Client: How does an antibody grip a surface made largely of nonpolar side chains, with backbone and a few polar groups to hydrogen-bond to? That is the problem at this site on a DUF2693 domain-containing protein from Cytophagales.

The target sequence is: MNKLTNQDRSQVFSTAWSVLPDCTNFAEALRKAWASYKLRKAMNEGIVAFVYRKKDGSFRPAAGTLQLDLLHTDYTPKSEREPQLSVLTYFDAQRMDWRSCKVANLLLAA

The starting Fv is: VH: EVKLVESGPELKKPGETVKISCKASGFTFTDYYMNWVKQAPGKGLKWMGWIEAITGKPTYADDFKGRFAFSLETSASTAYLQINNLKNEDTATYFCARQDNPFTYLDYWGQGTTLTVSS VL: DIVMTQAPATLSVTPGDRVSLSCRASQSVGALLYWYQQKSHESPRLLLKYAKKPESGIPSRFSGSGSGSDFTLTINSVEPEDVGMYYCQNSRETPLTFGGGTKLEIK

The predicted pose of the binder on its target:
């Protein structure tokens, strides 16, 4: 549980700075950054449920994972030249393909 | 050890009300969705809906919007299914089942509560 | 609603037979498909997660294949204890839906 490293904290702050242009303030950016960190960590262990706002303003409930062994698939990310901290990339268990969303667009649990 | 223990068999008449309990142990109750599944005699499994243990928010399948109500007693780690204005077609076994999140499986099931509704 | 269709309705087999149970979804469910076994007078028991991954304690003779809309549960060498009902179930969206089931019997 309390397994946070200084490297983990540094990555979260870097993510917050990266998403800040899409957020109202740094506090919101930091909350989104923490949410994305927790999602990525959980996705390495299973399929995780989360919700994000799409570009058309609608909400998408997503089933995402980073552990492809669960799905017996060898799909790789199709085209992104460099991963970005401001983007959550995941394998979509509903679509059976890689998808991504902006970290700023994550819907936070209450 | 994860366990779901349901209340005992019920014999009821049409028009009555029944309340079935499902007591959970061996896990953090509020981390899960509690599902209810109906199985009429000789028939398959039918999902009735779930209740999110942390919020108490129920979701019902269309056929179970109305006379059916899900509730919780969080301090007792217990989920409830109430059926009002009982009908003969409510005769079935009712299972509770645990689910981690909306996209996962039902990994632990109660033993089932048999309900008989007859005149 | 996503309709789950299982075939055949009944399989009558001899111990040792290799059998396959079909499950088809009316629209794609990706990998969000689960298999359950229900023996007479018992609760359902989770067999396979994500179409293919056995739950802990499930004998190796049970395996799954498929993704999207066509799925198969295979029992490599049927044993007498495998008698019962087998259900597939989707969790892609609400309502969660089960197939009608396949009854496995021993001759």

Consultant: It needs to match the shape closely without burying polar groups that lack partners. Every structure and binding effect here is computed, not measured. Numbering runs sequentially along each chain, and residues without a VH or VL label are the target's.

Client: Where does the starting design sit?

Consultant: In CDR-H3, VH Asn101 hydrogen-bonds to the Ile47 backbone, and VH Phe103 lies against Ala49, Pro61, Ala62, Ala63 and Gln94. CDR-L1 meets Ala93 and Gln94, while CDR-L2 covers Ile47 and the stretch from Leu70 to His72. This design is our reference until a variant outranks it.

Client: What happens with VL tyrosine 50 to tryptophan?

Consultant: It ranks worse. The CDR-L2 tyrosine rests on Ile47, Leu70 and Leu71, and with tryptophan the complex cannot be placed reliably. The larger ring may fit poorly in these particular surroundings.

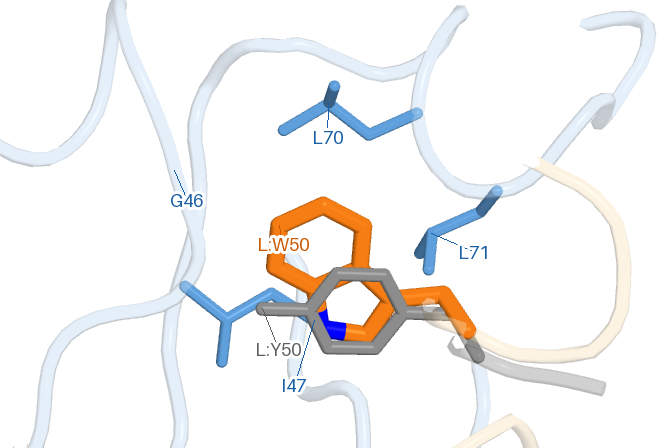
VL tyrosine 50 to tryptophan near Ile47, Leu70 and Leu71, with the old side chain gray, the new one orange and target residues blue. The close-ups each come from a single predicted structure, whose polar contacts are dashed; the text counts only contacts that most of the models share.

Client: And VL glycine 30 to aspartate with VL lysine 52 to asparagine?

Consultant: The pair scores below the reference. VL Gly30 grazes Ala93, Gln94 and Met96, and VL Lys52 leans on His72, but the variant's placement is uncertain. Adding charge or losing glycine's flexibility could disturb CDR-L1, though this variant cannot separate the two mutations.

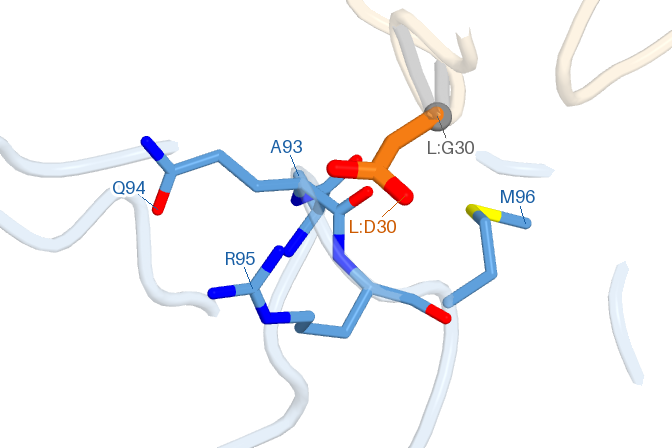
VL glycine 30 to aspartate, overlaid on the earlier pose near Ala93, Gln94 and Met96.

Client: How about VL tyrosine 50 to alanine?

Consultant: That is predicted to diminish binding, and no dependable arrangement emerges. A methyl group presumably cannot cover Ile47, Leu70 and Leu71 as the ring does.

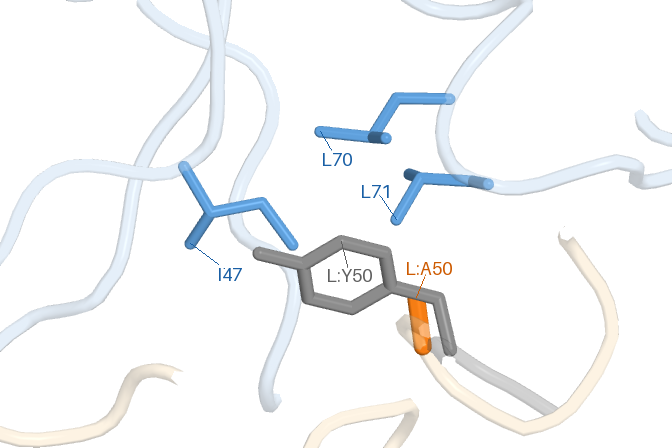
VL tyrosine 50 to alanine beside Ile47, Leu70 and Leu71.

Client: What does VL valine 29 to aspartate do?

Consultant: It ranks worse, with the docking left unresolved. The valine only brushes Ala93, so contacts explain little. This position often supports CDR-L1 from within, where a carboxylate would be costly.

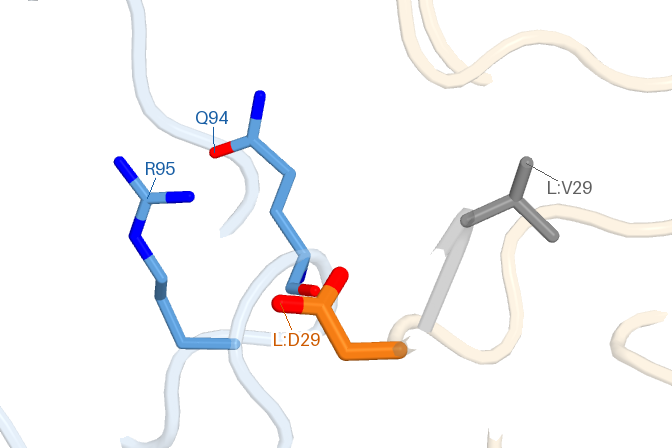
VL valine 29 to aspartate, overlaid on the earlier pose near Gln94 and Arg95.

Client: And VL alanine 31 to proline?

Consultant: This variant scores below the reference. The alanine shares a backbone-to-backbone hydrogen bond with Ala93, whereas the proline version has no trustworthy placement. Proline lacks an amide hydrogen and constrains the loop, and either could upset that bond.

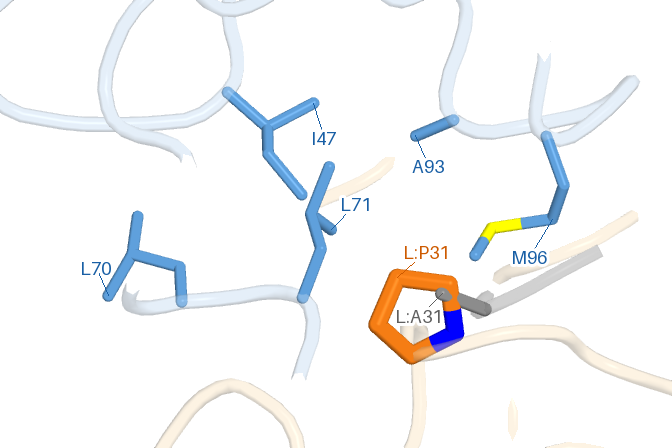
VL alanine 31 to proline with Ile47, Leu70, Ala93 and Met96.

Client: What about VL arginine 92 to tyrosine?

Consultant: It ranks better and becomes the reference. In CDR-L3, the arginine hardly reaches Gln94, while the tyrosine lies against it and hydrogen-bonds to it through its own backbone. A flat ring plausibly suits the glutamine better than a flexible, charged chain does. Elsewhere, VL Ala31 gains contact with Met96, and VL Lys53 eases off Leu70.

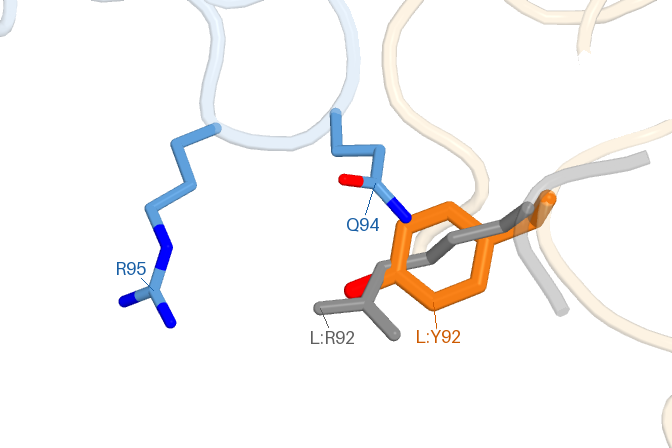
VL arginine 92 to tyrosine beside Gln94 and Arg95.

Client: How does VL lysine 53 to asparagine fare?

Consultant: It scores about level, so the lysine stays. Where lysine skims Asp69 and Leu70, asparagine settles against Leu70 and hydrogen-bonds to its backbone. The new bond may merely repay the cost of shedding water.

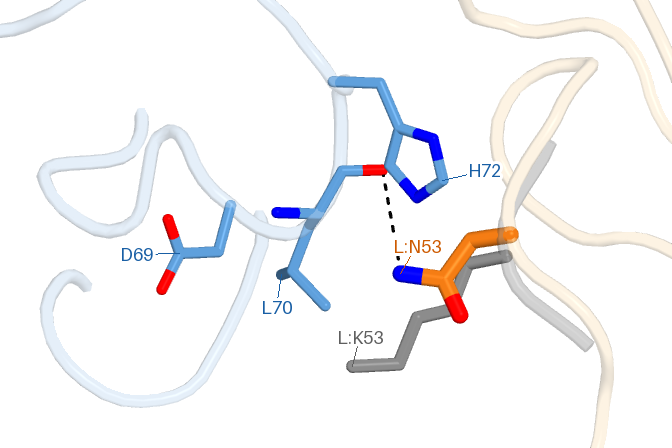
VL lysine 53 to asparagine near Asp69, Leu70 and His72.

Client: And VH phenylalanine 103 to alanine with VL serine 28 to isoleucine?

Consultant: Together they rank far worse, and the model cannot settle on a complex. The phenylalanine covers the patch around Pro61 and Ala62, while the serine only grazes Gln94. Lost nonpolar bulk is the likelier cause, but neither mutation is isolated.

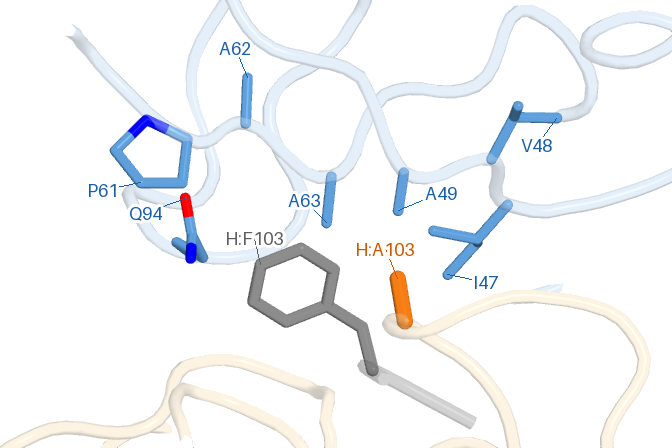
VH phenylalanine 103 to alanine facing Ala49, Pro61, Ala62, Ala63 and Gln94.

Client: What of VL lysine 53 to leucine with VL tyrosine 92 to lysine?

Consultant: That variant scores far below the reference, with no reliable docking. VL Lys53 has little contact to lose, whereas VL Tyr92 engages Gln94. Trading that ring for a charged chain probably hurts, although the leucine may contribute.

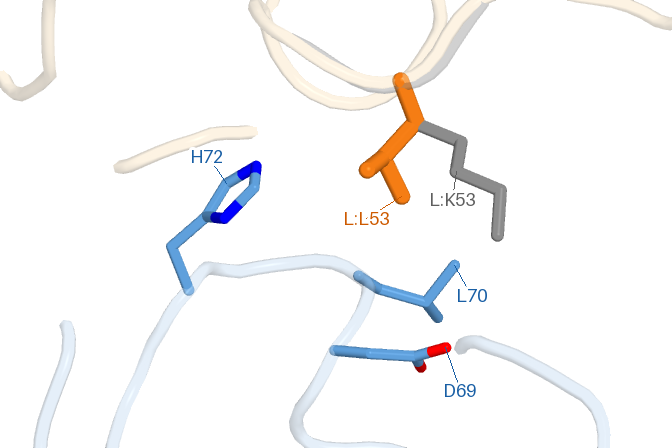
VL lysine 53 to leucine, overlaid on the earlier pose near Asp69, Leu70 and His72.

Client: And VH threonine 104 to glutamate with VL tyrosine 50 to leucine?

Consultant: The combination is predicted to diminish binding. The threonine scarcely meets Ile47, while the glutamate presses against it and hydrogen-bonds to its backbone. The leucine keeps the tyrosine's contacts with Ile47 and Leu70 but loses Leu71, and VL Lys53 returns to Leu70. Charge beside a nonpolar residue, or the missing ring, could outweigh the gains.

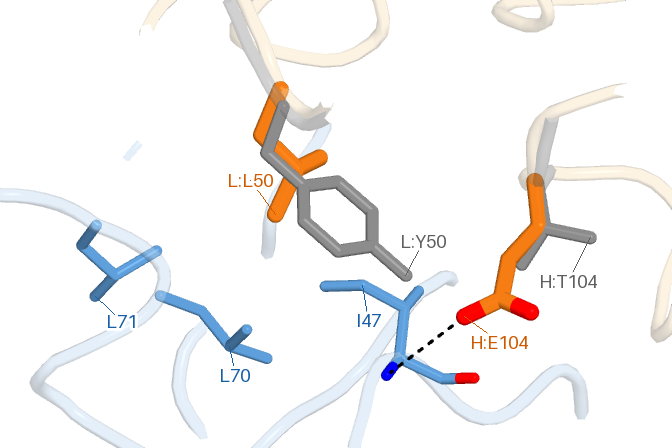
VL tyrosine 50 to leucine and VH threonine 104 to glutamate near Ile47, Leu70 and Leu71.

Client: What about VL lysine 52 to asparagine alone?

Consultant: It ranks about the same and is not kept. Asparagine retains the contact with His72 and adds a hydrogen bond to it, while VL Tyr50 loses Leu71. This points to the VL Gly30 mutation as the trouble in the earlier pair, though the reference has since changed.

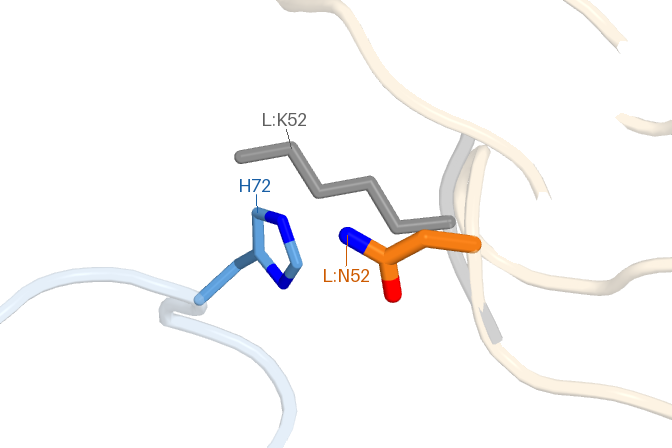
VL lysine 52 to asparagine beside His72.

Client: And VH phenylalanine 103 to asparagine?

Consultant: It scores far below the reference. The ring spans Ala49, Pro61, Ala62, Ala63 and Gln94, and without it the placement becomes uncertain. A small polar amide is probably a poor match for this mostly nonpolar patch.

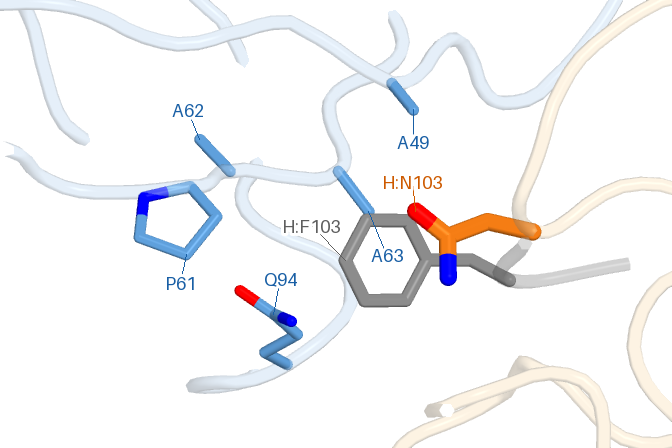
VH phenylalanine 103 to asparagine facing Ala49, Pro61, Ala62, Ala63 and Gln94.

Client: How does VH asparagine 101 to aspartate compare?

Consultant: It ranks far worse and yields no dependable complex. The asparagine touches Ala49 and hydrogen-bonds to the Ile47 backbone. Aspartate has nearly the same shape, so the likely problem is its charge or its inability to donate a hydrogen bond to a backbone carbonyl.

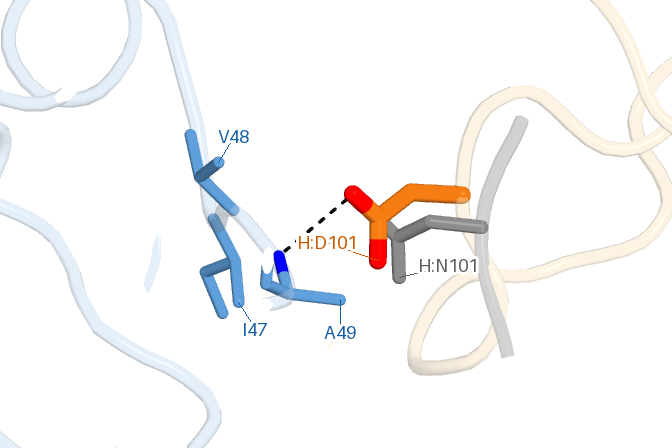
VH asparagine 101 to aspartate beside Ile47, Val48 and Ala49.

Client: What happens with VH phenylalanine 103 to leucine?

Consultant: This ranks far better and is the new reference. Leucine keeps Pro61, Ala62 and Gln94 but gives up Ala49 and Ala63, and the Fv shifts. VH Asn101 moves its hydrogen bond from the Ile47 backbone to that of Phe50, and VH Pro102 meets Pro61. VL Ala31 leaves Met96, and VL Tyr50 leaves Leu70. A more compact nonpolar side chain seems to let CDR-H3 seat better against the target's strands.

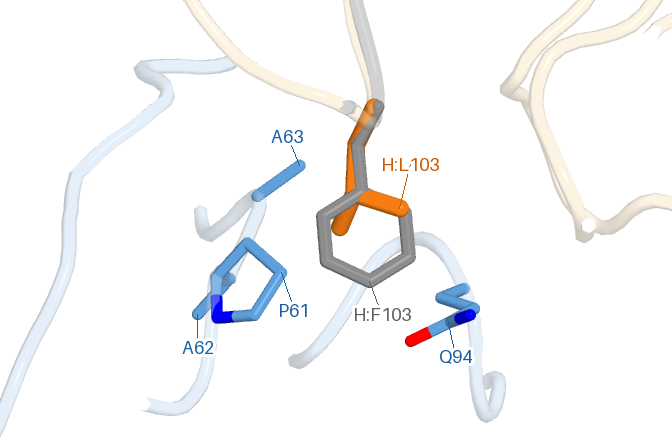
VH phenylalanine 103 to leucine near Pro61, Ala62, Ala63 and Gln94, with the old binder overlaid on the new pose.

Client: And VL alanine 31 to tyrosine with VL tyrosine 50 to tryptophan?

Consultant: The pair scores above the reference, so both carry forward. VL Tyr31 preserves the alanine's backbone bond with Ala93, nestles against Ile47, Leu70, Ala93 and Met96, and hydrogen-bonds to His72 and the Leu70 backbone. Tyrosine plausibly suits this spot by offering both a ring and a hydroxyl. VL Trp50 keeps Ile47 and adds Ala63. Since tryptophan alone ranks worse in the starting design, the shifted pose or its new neighbor may accommodate it, but neither mutation can take sole credit.

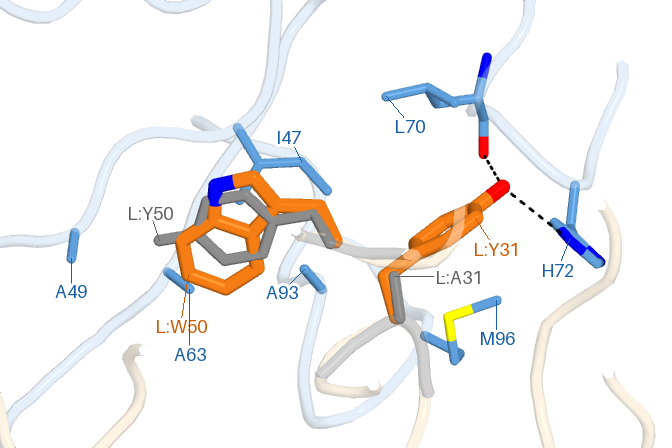
VL alanine 31 to tyrosine and VL tyrosine 50 to tryptophan among Ile47, Ala63, Leu70, His72, Ala93 and Met96.

Client: What about VH leucine 103 to phenylalanine in this setting?

Consultant: It is predicted to diminish binding greatly. The ring regains Ala49 and Ala63 but loses Pro61, and the Fv shifts again. VL Tyr31 exchanges Ile47 for Phe91, and VL Trp50 reaches Leu70. VH Asn101 loses its bond to Phe50, and VH Pro102 leaves Pro61, supporting the idea that leucine matters through how it seats the whole loop.

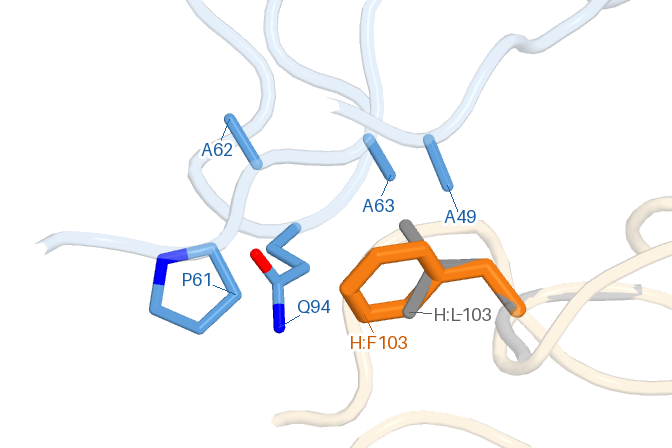
VH leucine 103 to phenylalanine near Ala49, Pro61, Ala62, Ala63 and Gln94, with the old binder overlaid on the new pose.

Client: And VH aspartate 31 to threonine?

Consultant: The ranking is essentially unchanged, and the aspartate stays. It only brushes Ala110 from CDR-H1, and threonine makes no consistent contact, so this position appears peripheral.

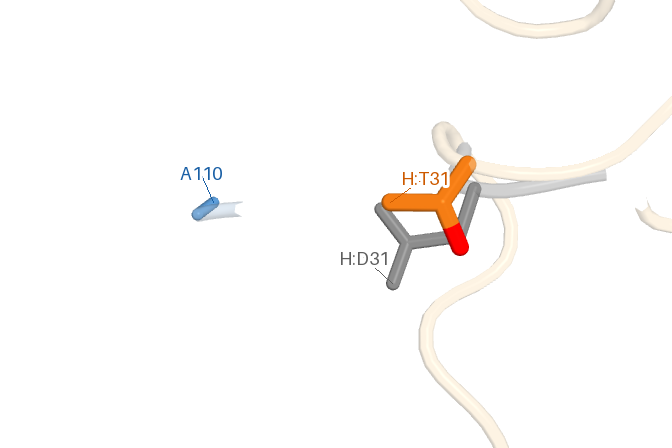
VH aspartate 31 to threonine near Ala110.

Client: Which design is best overall?

Consultant: The one carrying VH Leu103 with VL Tyr31, VL Trp50 and VL Tyr92. It ranks far better than the start, and its interface is predicted with confidence. In it, VL Leu32 lies against Ala93 and Gln94, VL Lys52 rests on Leu70, and the framework residue VL Ser67 hydrogen-bonds to His72.

Its sequence is: VH: EVKLVESGPELKKPGETVKISCKASGFTFTDYYMNWVKQAPGKGLKWMGWIEAITGKPTYADDFKGRFAFSLETSASTAYLQINNLKNEDTATYFCARQDNPLTYLDYWGQGTTLTVSS VL: DIVMTQAPATLSVTPGDRVSLSCRASQSVGYLLYWYQQKSHESPRLLLKWAKKPESGIPSRFSGSGSGSDFTLTINSVEPEDVGMYYCQNSYETPLTFGGGTKLEIK

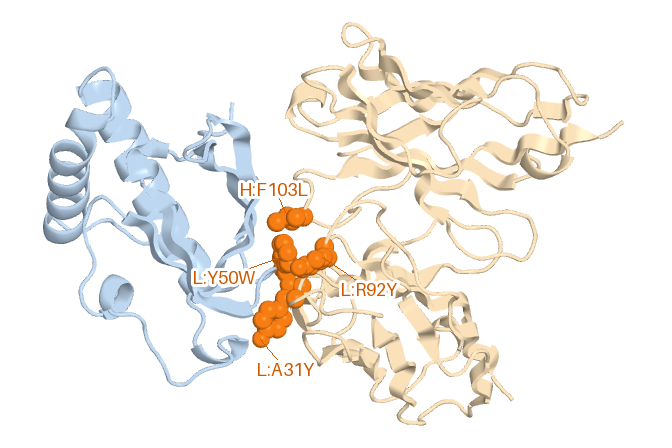
The whole final complex, with the target pale blue, the binder pale orange and side chains that differ from the start as orange spheres.

Client: So what does this target want from a binder?

Consultant: In CDR-H3, the predictions favor a neutral amide at VH 101 to bond with the target's backbone, VH Pro102 against Pro61, and a medium nonpolar side chain at VH 103, where leucine clearly outranks phenylalanine. They favor tyrosine at VL 92 against Gln94, and tyrosine at VL 31 paired with tryptophan at VL 50 to cover the surface around Ile47.

They disfavor aspartate at VH 101 or VL 29, asparagine at VH 103, proline at VL 31, alanine at VL 50, and tryptophan there alone in the starting design. Evidence against alanine at VH 103, acids at VL 30 or VH 104, and lysine at VL 92 comes only from paired mutations. Extra hydrogen bonds from VL 52 or VL 53 bring no predicted gain, so fitting the central nonpolar surface comes first.